# Shaping a minibinder against a VapC family toxin

A phenylalanine on a β-strand marks this site on a type II toxin-antitoxin system VapC family toxin from a Chloroflexota bacterium. Around it lie a helix and several loops, all approached by a 63-residue minibinder. Every structure here is modelled, and every effect on binding is computed rather than measured.

Target sequence: MSDSLHRISVDTNVVSAIVRENEYGASYLQLLDGFTPALTYFVRGELAAARWNRPRQTRLDALLAEYRYLPDPNERTIEAFVRVTAAATSLGFGAAIGTDLWILAQTNALGLPLMSHDSNAIRTAERAGIAYFTLNRRALAQIEQDRAALT

Starting binder: MTKRERDLTPEERKAVEEAAKKYPGAKYFIIKDENGKPVSVVPANPELVMGGPPNVIEVEVEE

The predicted pose of the binder on its target:
């Protein structure tokens, strides 16, 4: 993996798509070749807590050998959390937001783009001014609706 | 936005050439930061949705 490539914060659902080899996994892996993939503190926790069968655990371990760990959360992460929470609230998201907000907060605090397959995370990223990449086409229509609602 | 290969800066051309070695094809997206600097080149994918500060230039590589 080249250190010259731009870093990108990879959400848990993208790692999962690759490890599970679902219909998007190969395409996400291809897209990630254009970046230096990196994990927030919170995605690391989610991956550690997940239950994987042996073939998937082996694939996960091999994949993550190429990934970077982002610097630990700090006060800038808290400041970003306030901004990301405001964005999520403006979209009408309730308590089900959970750790997605912290993933977005650490990503935002470091000025990094996000790669995610979760439409609500992508909608929040758009509203919060976080650069994003997704193969989830539903997110496009939802973002267009979110933008129109601001009039 | 589509840009012909001949209109690329030297930096853009180098990035596209590296991507084309691994993913040969007719089209690529050049992803730029808020200052216009290329930060990545990925194969064009009609399912890709992107936004925020990076800008996108779709480059069609002529064969």
């Amino acid at each position: 993996m080249s250190d010259s490539l731009h870093r990108i914060s990879v959400d848990t659902n993208v790692v999962s798509a690759i490890v599970r080899e679902n219909e998007y996994g190969a395409s996400y892996l291809q897209l990630l070749d254009g970046f230096t993939p990196a994990l927030t503190y919170f995605v690391r926790g989610e991956l550690a807590a997940a239950r994987w069968n042996r073939p998937r655990q082996t694939r996960l371990d091999a994949l993550l050998a190429e990934y970077r760990y982002l610097p630990d959360p700090n006060e800038r992460t808290i400041e970003a959390f306030v901004r990301v929470t405001a964005a999520a609230t403006s979209l009408g998201f309730g308590a089900a937001i959970g750790t997605d907000l912290w993933i977005l907060a650490q990503t935002n605090a470091l000025g990094l783009p996000l790669m995610s397959h979760d439409s609500n995370a992508i909608r929040t990223a758009e509203r919060a001014g976080i650069a994003y990449f997704t193969l989830n086409r539903r997110a496009l229509a939802q973002i267009e609706q979110d933008r129109a609602a601001l009039t | 936005m589509t840009k012909r290969e001949r209109d690329l800066t030297p930096e853009e051309r180098k990035a596209v050439e590296e991507a084309a070695k691994k993913y040969p094809g007719a089209k690529y997206f050049i992803i730029k930061d808020e200052n216009g600097k290329p930060v990545s080149v990925v194969p064009a994918n009609p399912e890709l949705v992107m936004g925020g500060p990076p800008n996108v230039i779709e480059v069609e590589v002529e064969e």

That phenylalanine is target Phe133, initially touched by binder Ile31, Leu48 and Met50. On either side, target Tyr132 and Thr134 form backbone hydrogen bonds with the binder's third strand. Each variant edits the best design so far and is compared with it.

## Variant 1: E5L and N45L

Both binder positions lie in loops. Glu5 has no lasting target contact, while Asn45 grazes target Ser27 and Leu135.

The pair is predicted to be beneficial and is carried forward. Leu5 remains unengaged, but Leu45 settles against target Ser27, Leu31 and Leu135. Covering this largely nonpolar patch is a plausible explanation, although neither edit is tested alone.

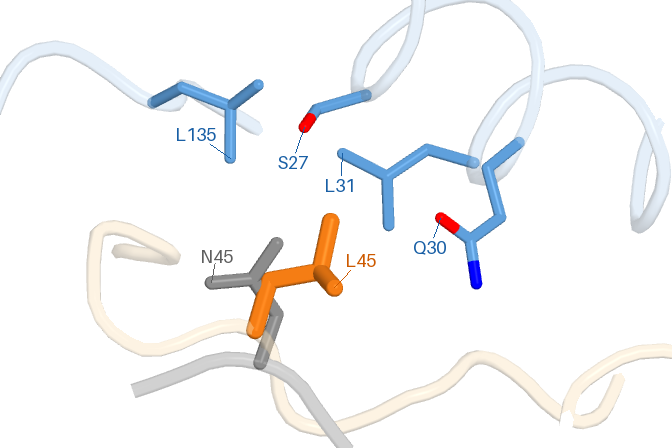
N45L beside target Ser27, Gln30, Leu31 and Leu135, with the old side chain gray, the new one orange and target residues blue. In every panel, a dashed line is a polar contact in that particular model; only those that persist from model to model count as bonds in the text.

## Variant 2: I31R and P46A

Binder Ile31, on the first strand, rests against target Phe133, and loop residue Pro46 brushes target Arg137.

This variant is a far poorer predicted binder and is dropped. Arg31 still reaches Phe133 and the Ala46 backbone hydrogen-bonds to Arg137, but binder Ser40 loses its hydrogen bond to target Gly34. A charge on a nonpolar surface, or a looser loop, may be responsible.

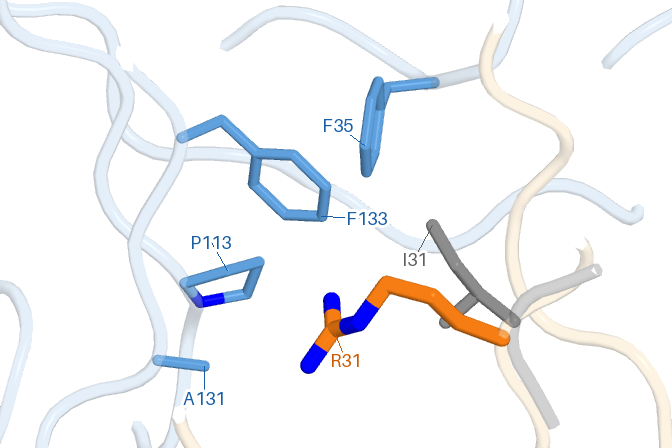
I31R near target Phe35 and Phe133.

## Variant 3: Y23A and L45Y

Binder loop residue Tyr23 lies against target Gln30 and Asp33, while Leu45 covers target Ser27, Leu31 and Leu135.

The edits are expected to reduce affinity sharply and are discarded. Ala23 reaches only Gln30, whereas Tyr45 keeps leucine's partners. Either the lost Asp33 contact or the bulkier ring could be costly.

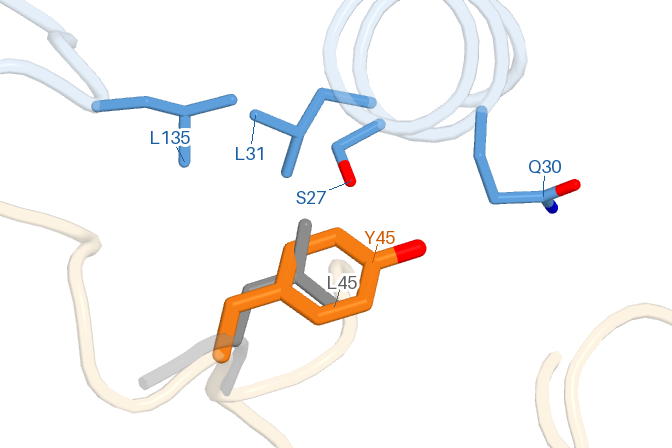
L45Y beside target Ser27, Leu31 and Leu135.

## Variant 4: E47D

Glu47, in a binder loop, touches target Leu135 and Arg137.

Shortening it is predicted to be neutral, so glutamate stays. Asp47 keeps the same charge and partners, which probably explains the tie, despite an added backbone hydrogen bond from binder Pro46 to Arg137.

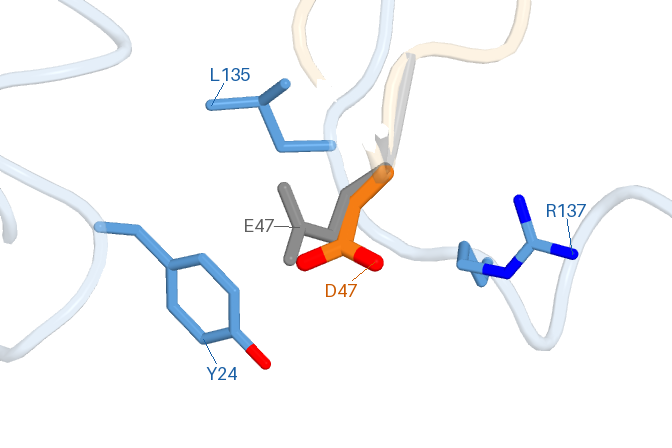
E47D near target Tyr24, Leu135 and Arg137.

## Variant 5: Y23N and E47D

Binder Tyr23 contacts target Gln30 and Asp33, and Glu47 contacts target Leu135 and Arg137.

The combination outperforms in silico, and both edits are kept. Asn23 hydrogen-bonds to both Gln30 and Asp33, and Asp47 forms a salt bridge with Arg137, although binder Lys22 loses its bridge to Asp33. Since E47D alone is neutral, asparagine's two-way bonding probably matters, perhaps in concert with Asp47.

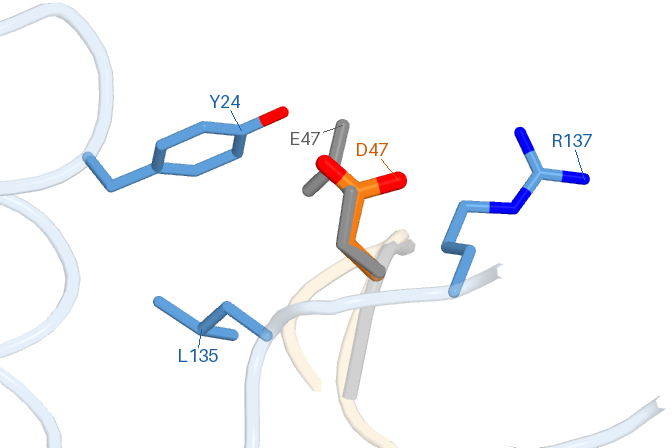
E47D with target Leu135 and Arg137.

## Variant 6: G51I

Gly51, on the binder's third strand, pairs backbone to backbone with target Tyr132.

Isoleucine is predicted to be strongly deleterious, so glycine stays. The hydrogen bond survives and Ile51 adds packing against Tyr132, so the contacts do not explain the loss. A branched side chain may strain the closely paired strands.

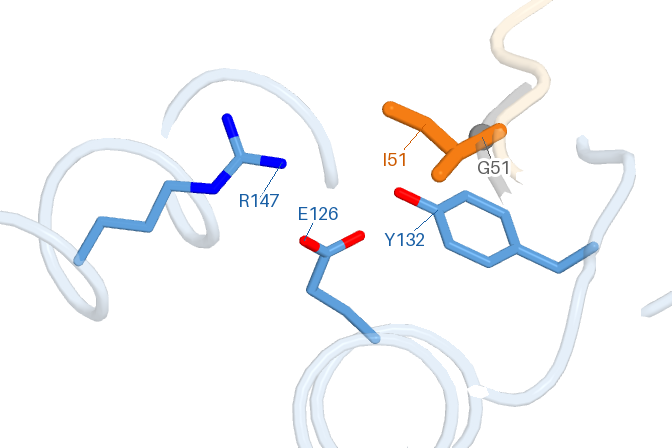
G51I near target Glu126, Tyr132 and Arg147.

## Variant 7: S40V and L48I

Ser40, on the binder's second strand, hydrogen-bonds to the backbone of target Gly34 and touches neighbouring Phe35. Binder loop residue Leu48 meets target Leu31.

The variant underperforms badly in silico and is set aside. It cannot be placed reliably on the target, so its contacts are unknown. Losing serine's hydroxyl or moving leucine's branch point could each spoil the fit.

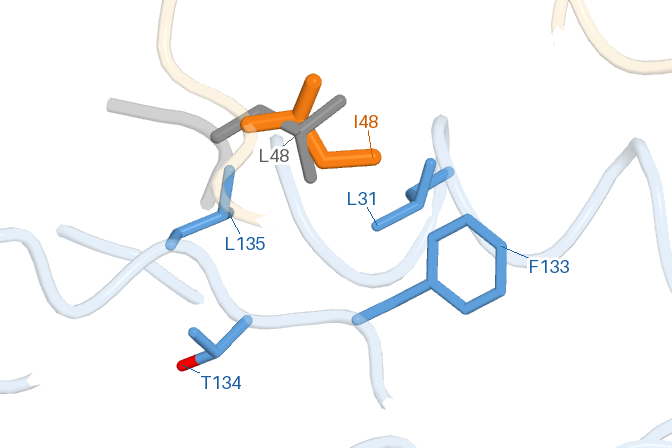
L48I near target Leu31, Phe133 and Leu135.

## Variant 8: S40A and L45S

Binder Ser40 bonds to target Gly34, while Leu45 sits among target Ser27, Gln30, Leu31 and Leu135.

Predicted affinity falls steeply, and neither edit is kept. Ala40 touches target Phe35 but loses the hydrogen bond, and Ser45 makes no persistent contact. Both losses may contribute.

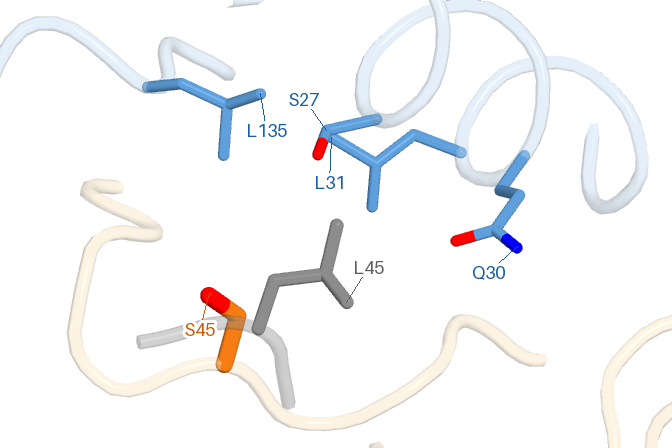
L45S beside target Ser27, Leu31 and Leu135.

## Variant 9: N23Q and P53S

Binder Asn23 bridges target Gln30 and Asp33, and loop residue Pro53 skims target Ala131 and Phe133.

The result is a much poorer predicted binder and is dropped. Gln23 bonds only to Gln30, and Ser53 merely grazes Ala131. The longer amide may be badly spaced for two partners, or the loop may miss proline's rigidity.

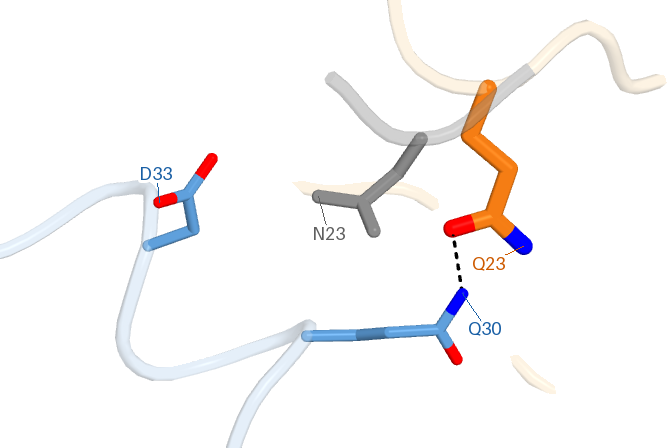
N23Q with target Gln30 and Asp33.

## Variant 10: S40T and L48Y

Binder Ser40 engages target Gly34 and Phe35, while Leu48 leans on target Leu31.

These edits are predicted to be highly deleterious and are rejected. No dependable bound arrangement emerges. Threonine retains a hydroxyl, so the trouble may be added bulk, from its methyl group or the tyrosine ring.

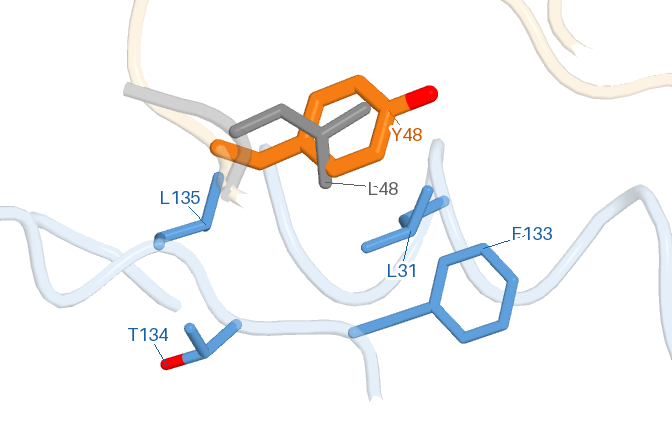
L48Y near target Leu31, Phe133 and Leu135.

## Variant 11: V42W and V49Q

Binder Val42, on the second strand, touches target Leu31 and Phe35. Val49, on the third, pairs with the backbone of target Thr134 and contacts target Leu140.

The changes are expected to reduce affinity greatly, so both valines stay. The binder's placement becomes uncertain. Tryptophan may be too large here, or glutamine too polar.

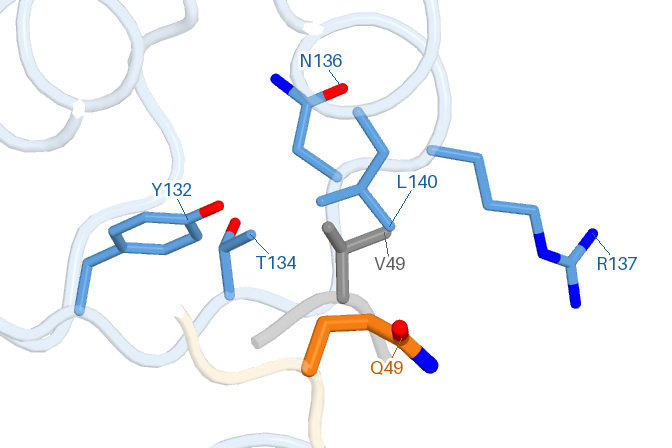
V49Q near target Thr134, Arg137 and Leu140.

## Variant 12: L45D and D47E

Binder Leu45 covers the patch around target Leu31 and Leu135, and Asp47 forms a salt bridge with target Arg137.

In silico, this pair underperforms severely and is abandoned. No trustworthy contacts can be read. Glutamate is tolerated at position 47 in earlier designs, so suspicion falls on placing a charge against the leucines, though that edit is not isolated.

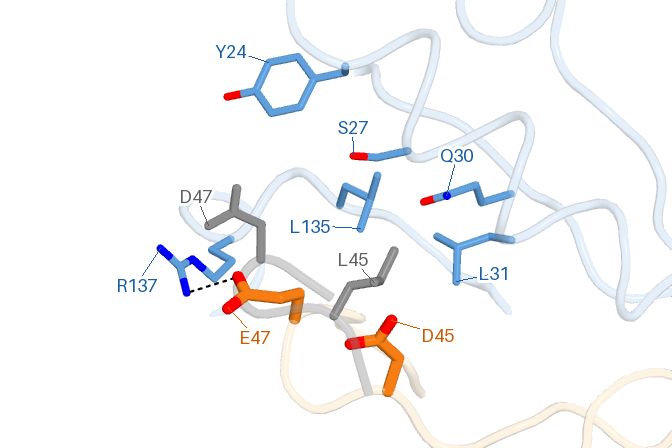
L45D and D47E near target Leu31, Leu135 and Arg137.

## Variant 13: P38I

Pro38 lies in a binder loop just before the second strand, without regular target contact.

The edit is expected to enhance affinity and is carried forward. Ile38 is equally unengaged, though binder Asn23 gains a hydrogen bond to the backbone of target Gln30. The benefit seems indirect, perhaps because removing proline lets the binder settle differently.

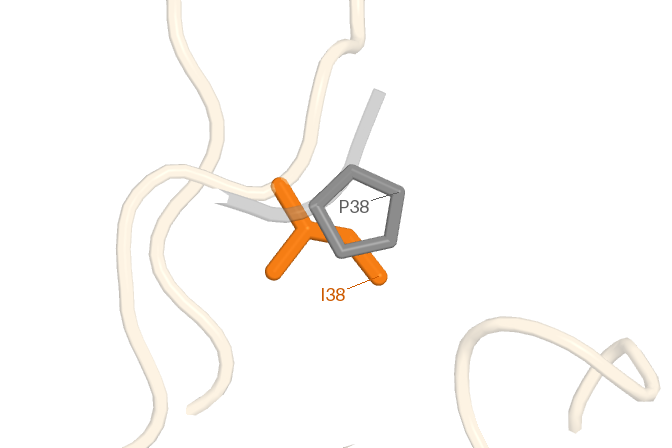
P38I, with no target residue close enough to draw.

## Variant 14: N23H and L45I

Binder Asn23 hydrogen-bonds to target Gln30 and Asp33, while Leu45 contacts target Ser27, Leu31 and Leu135.

This is a far poorer predicted binder, and it is discarded. His23 bonds to Asp33 but no longer to Gln30, Ile45 trades Ser27 for Gln30, and binder Lys22 leaves Asp33. The thinner polar network or altered branching may account for the decline.

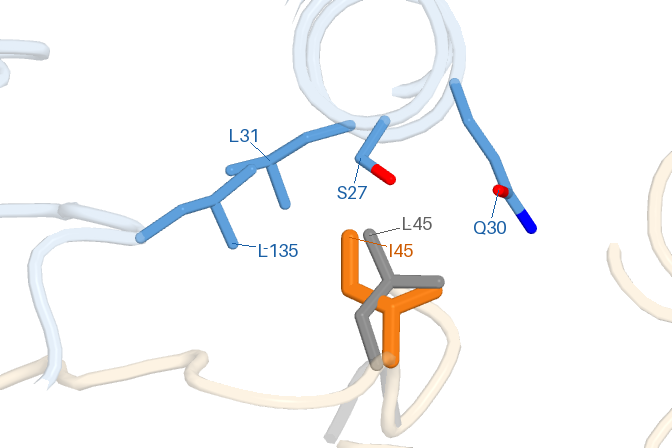
L45I beside target Ser27, Gln30, Leu31 and Leu135.

## Variant 15: V39I, S40Y and L48Y

On the binder's second strand, Val39 touches target His6, and Ser40 engages target Gly34 and Phe35. Binder Leu48 meets target Leu31.

Together the edits are predicted to be strongly deleterious, and none is kept. The complex is too uncertain to interpret, but two new aromatic rings could crowd the interface.

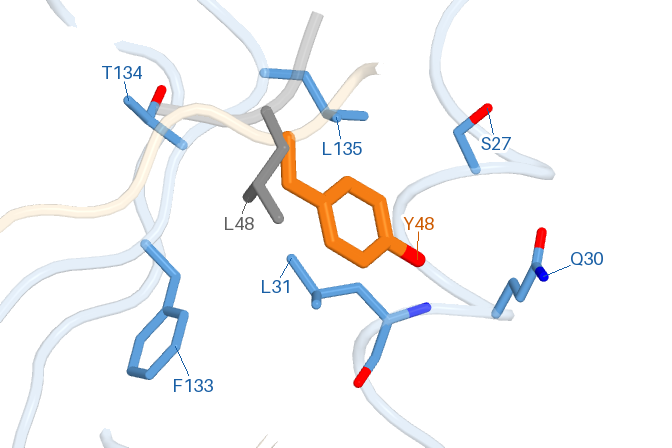
L48Y among target Leu31, Phe133 and Leu135.

## Variant 16: V39I and E62D

Binder Val39 rests on target His6, while Glu62, near the chain's end, has no consistent partner.

The variant outperforms in silico and becomes the best design so far. Ile39 still touches His6 and Asp62 stays free, so the contacts offer no clear explanation. Isoleucine may fill the space better, and its acceptance here points toward the tyrosines as the problem in variant 15.

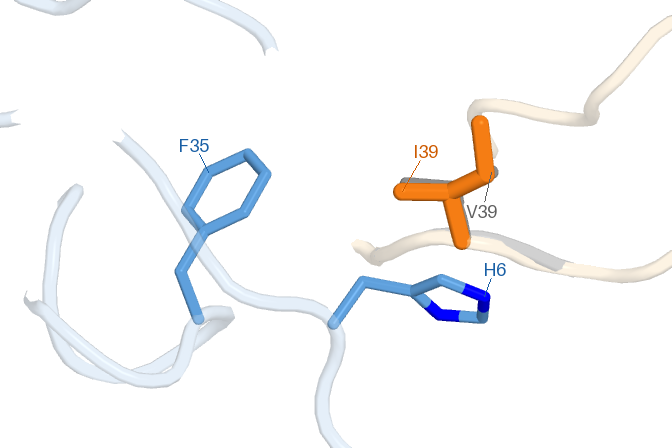
V39I near target His6 and Phe35.

## Variant 17: I30L, I31V and P54I

Binder Ile31 contacts target Phe133. Neither its strand neighbour Ile30 nor binder loop residue Pro54 holds a target contact.

The trio is a better predicted binder and is retained. Val31 keeps Phe133, Leu30 stays off the target, and Ile54 brushes target Ala131. Binder Pro53 now lies against target Gly129 and Ile130, suggesting a better-seated loop, though no single edit can take the credit.

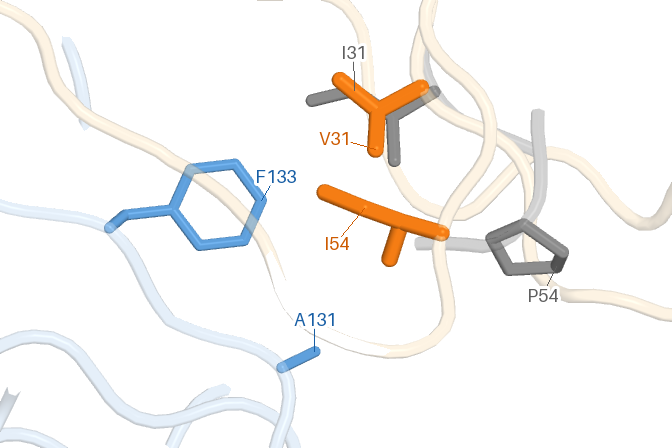
I31V and P54I near target Ala131 and Phe133.

## Variant 18: P43R and G52D

Binder Pro43, on the second strand, lightly touches target Gln30 and Leu31. Binder loop residue Gly52 skims target Glu126, Ile130, Ala131 and Tyr132.

A large loss of affinity is predicted, and both edits are dropped. Arg43 only grazes Gln30, while Asp52 gains a salt bridge with target Arg147. Meanwhile, Gln30 loses a hydrogen bond from binder Asn23 and packing from binder Leu45, losses that may outweigh the new charge pair.

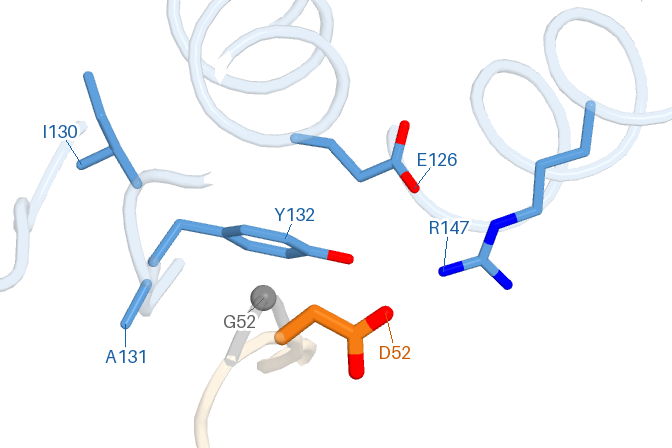
G52D near target Glu126, Tyr132 and Arg147.

## What this target wants from a binder

The overall best is variant 17, a far better predicted binder than the start, with a confidently modelled interface. It carries E5L, Y23N, I30L, I31V, P38I, V39I, N45L, E47D, P54I and E62D.

Final binder: MTKRLRDLTPEERKAVEEAAKKNPGAKYFLVKDENGKIISVVPALPDLVMGGPINVIEVEVDE

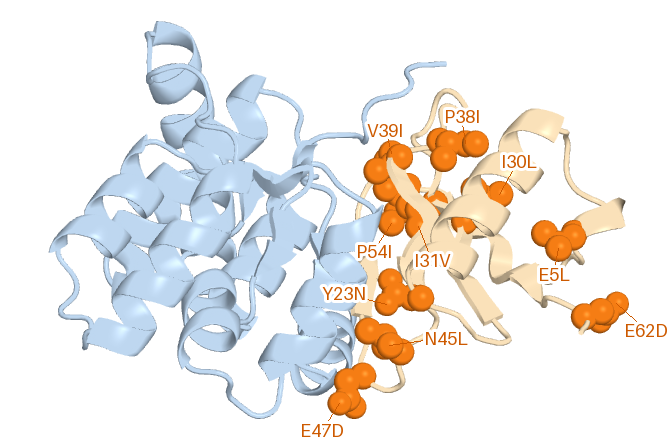
The final complex, with the target pale blue, the binder pale orange and side chains that differ from the start as orange spheres.

The predictions favor a nonpolar centre of moderately sized side chains. Binder Val42, Leu45 and Leu48 together cover target Leu31, Phe35 and Leu135, while binder Val31 and Met50 meet target Phe133. Binder Val49 and Gly51 pair with the target strand, and glycine is strongly preferred to isoleucine at 51.

Around that centre, they favor short polar residues: Asn23 bonding to target Gln30 and Asp33, Ser40 bonding to target Gly34, and an acidic residue at 47 beside target Arg137. Binder Ile39 and Pro53 pack at the margins, and isoleucine is preferred to proline at 38.

They argue against bulk at binder position 51. Less certainly, because those edits come in combinations, they discourage aromatic rings at 40, 42, 45 and 48, charges at 31, 43, 45 and 52, and even conservative replacements of Asn23, Ser40, Leu45 and Leu48.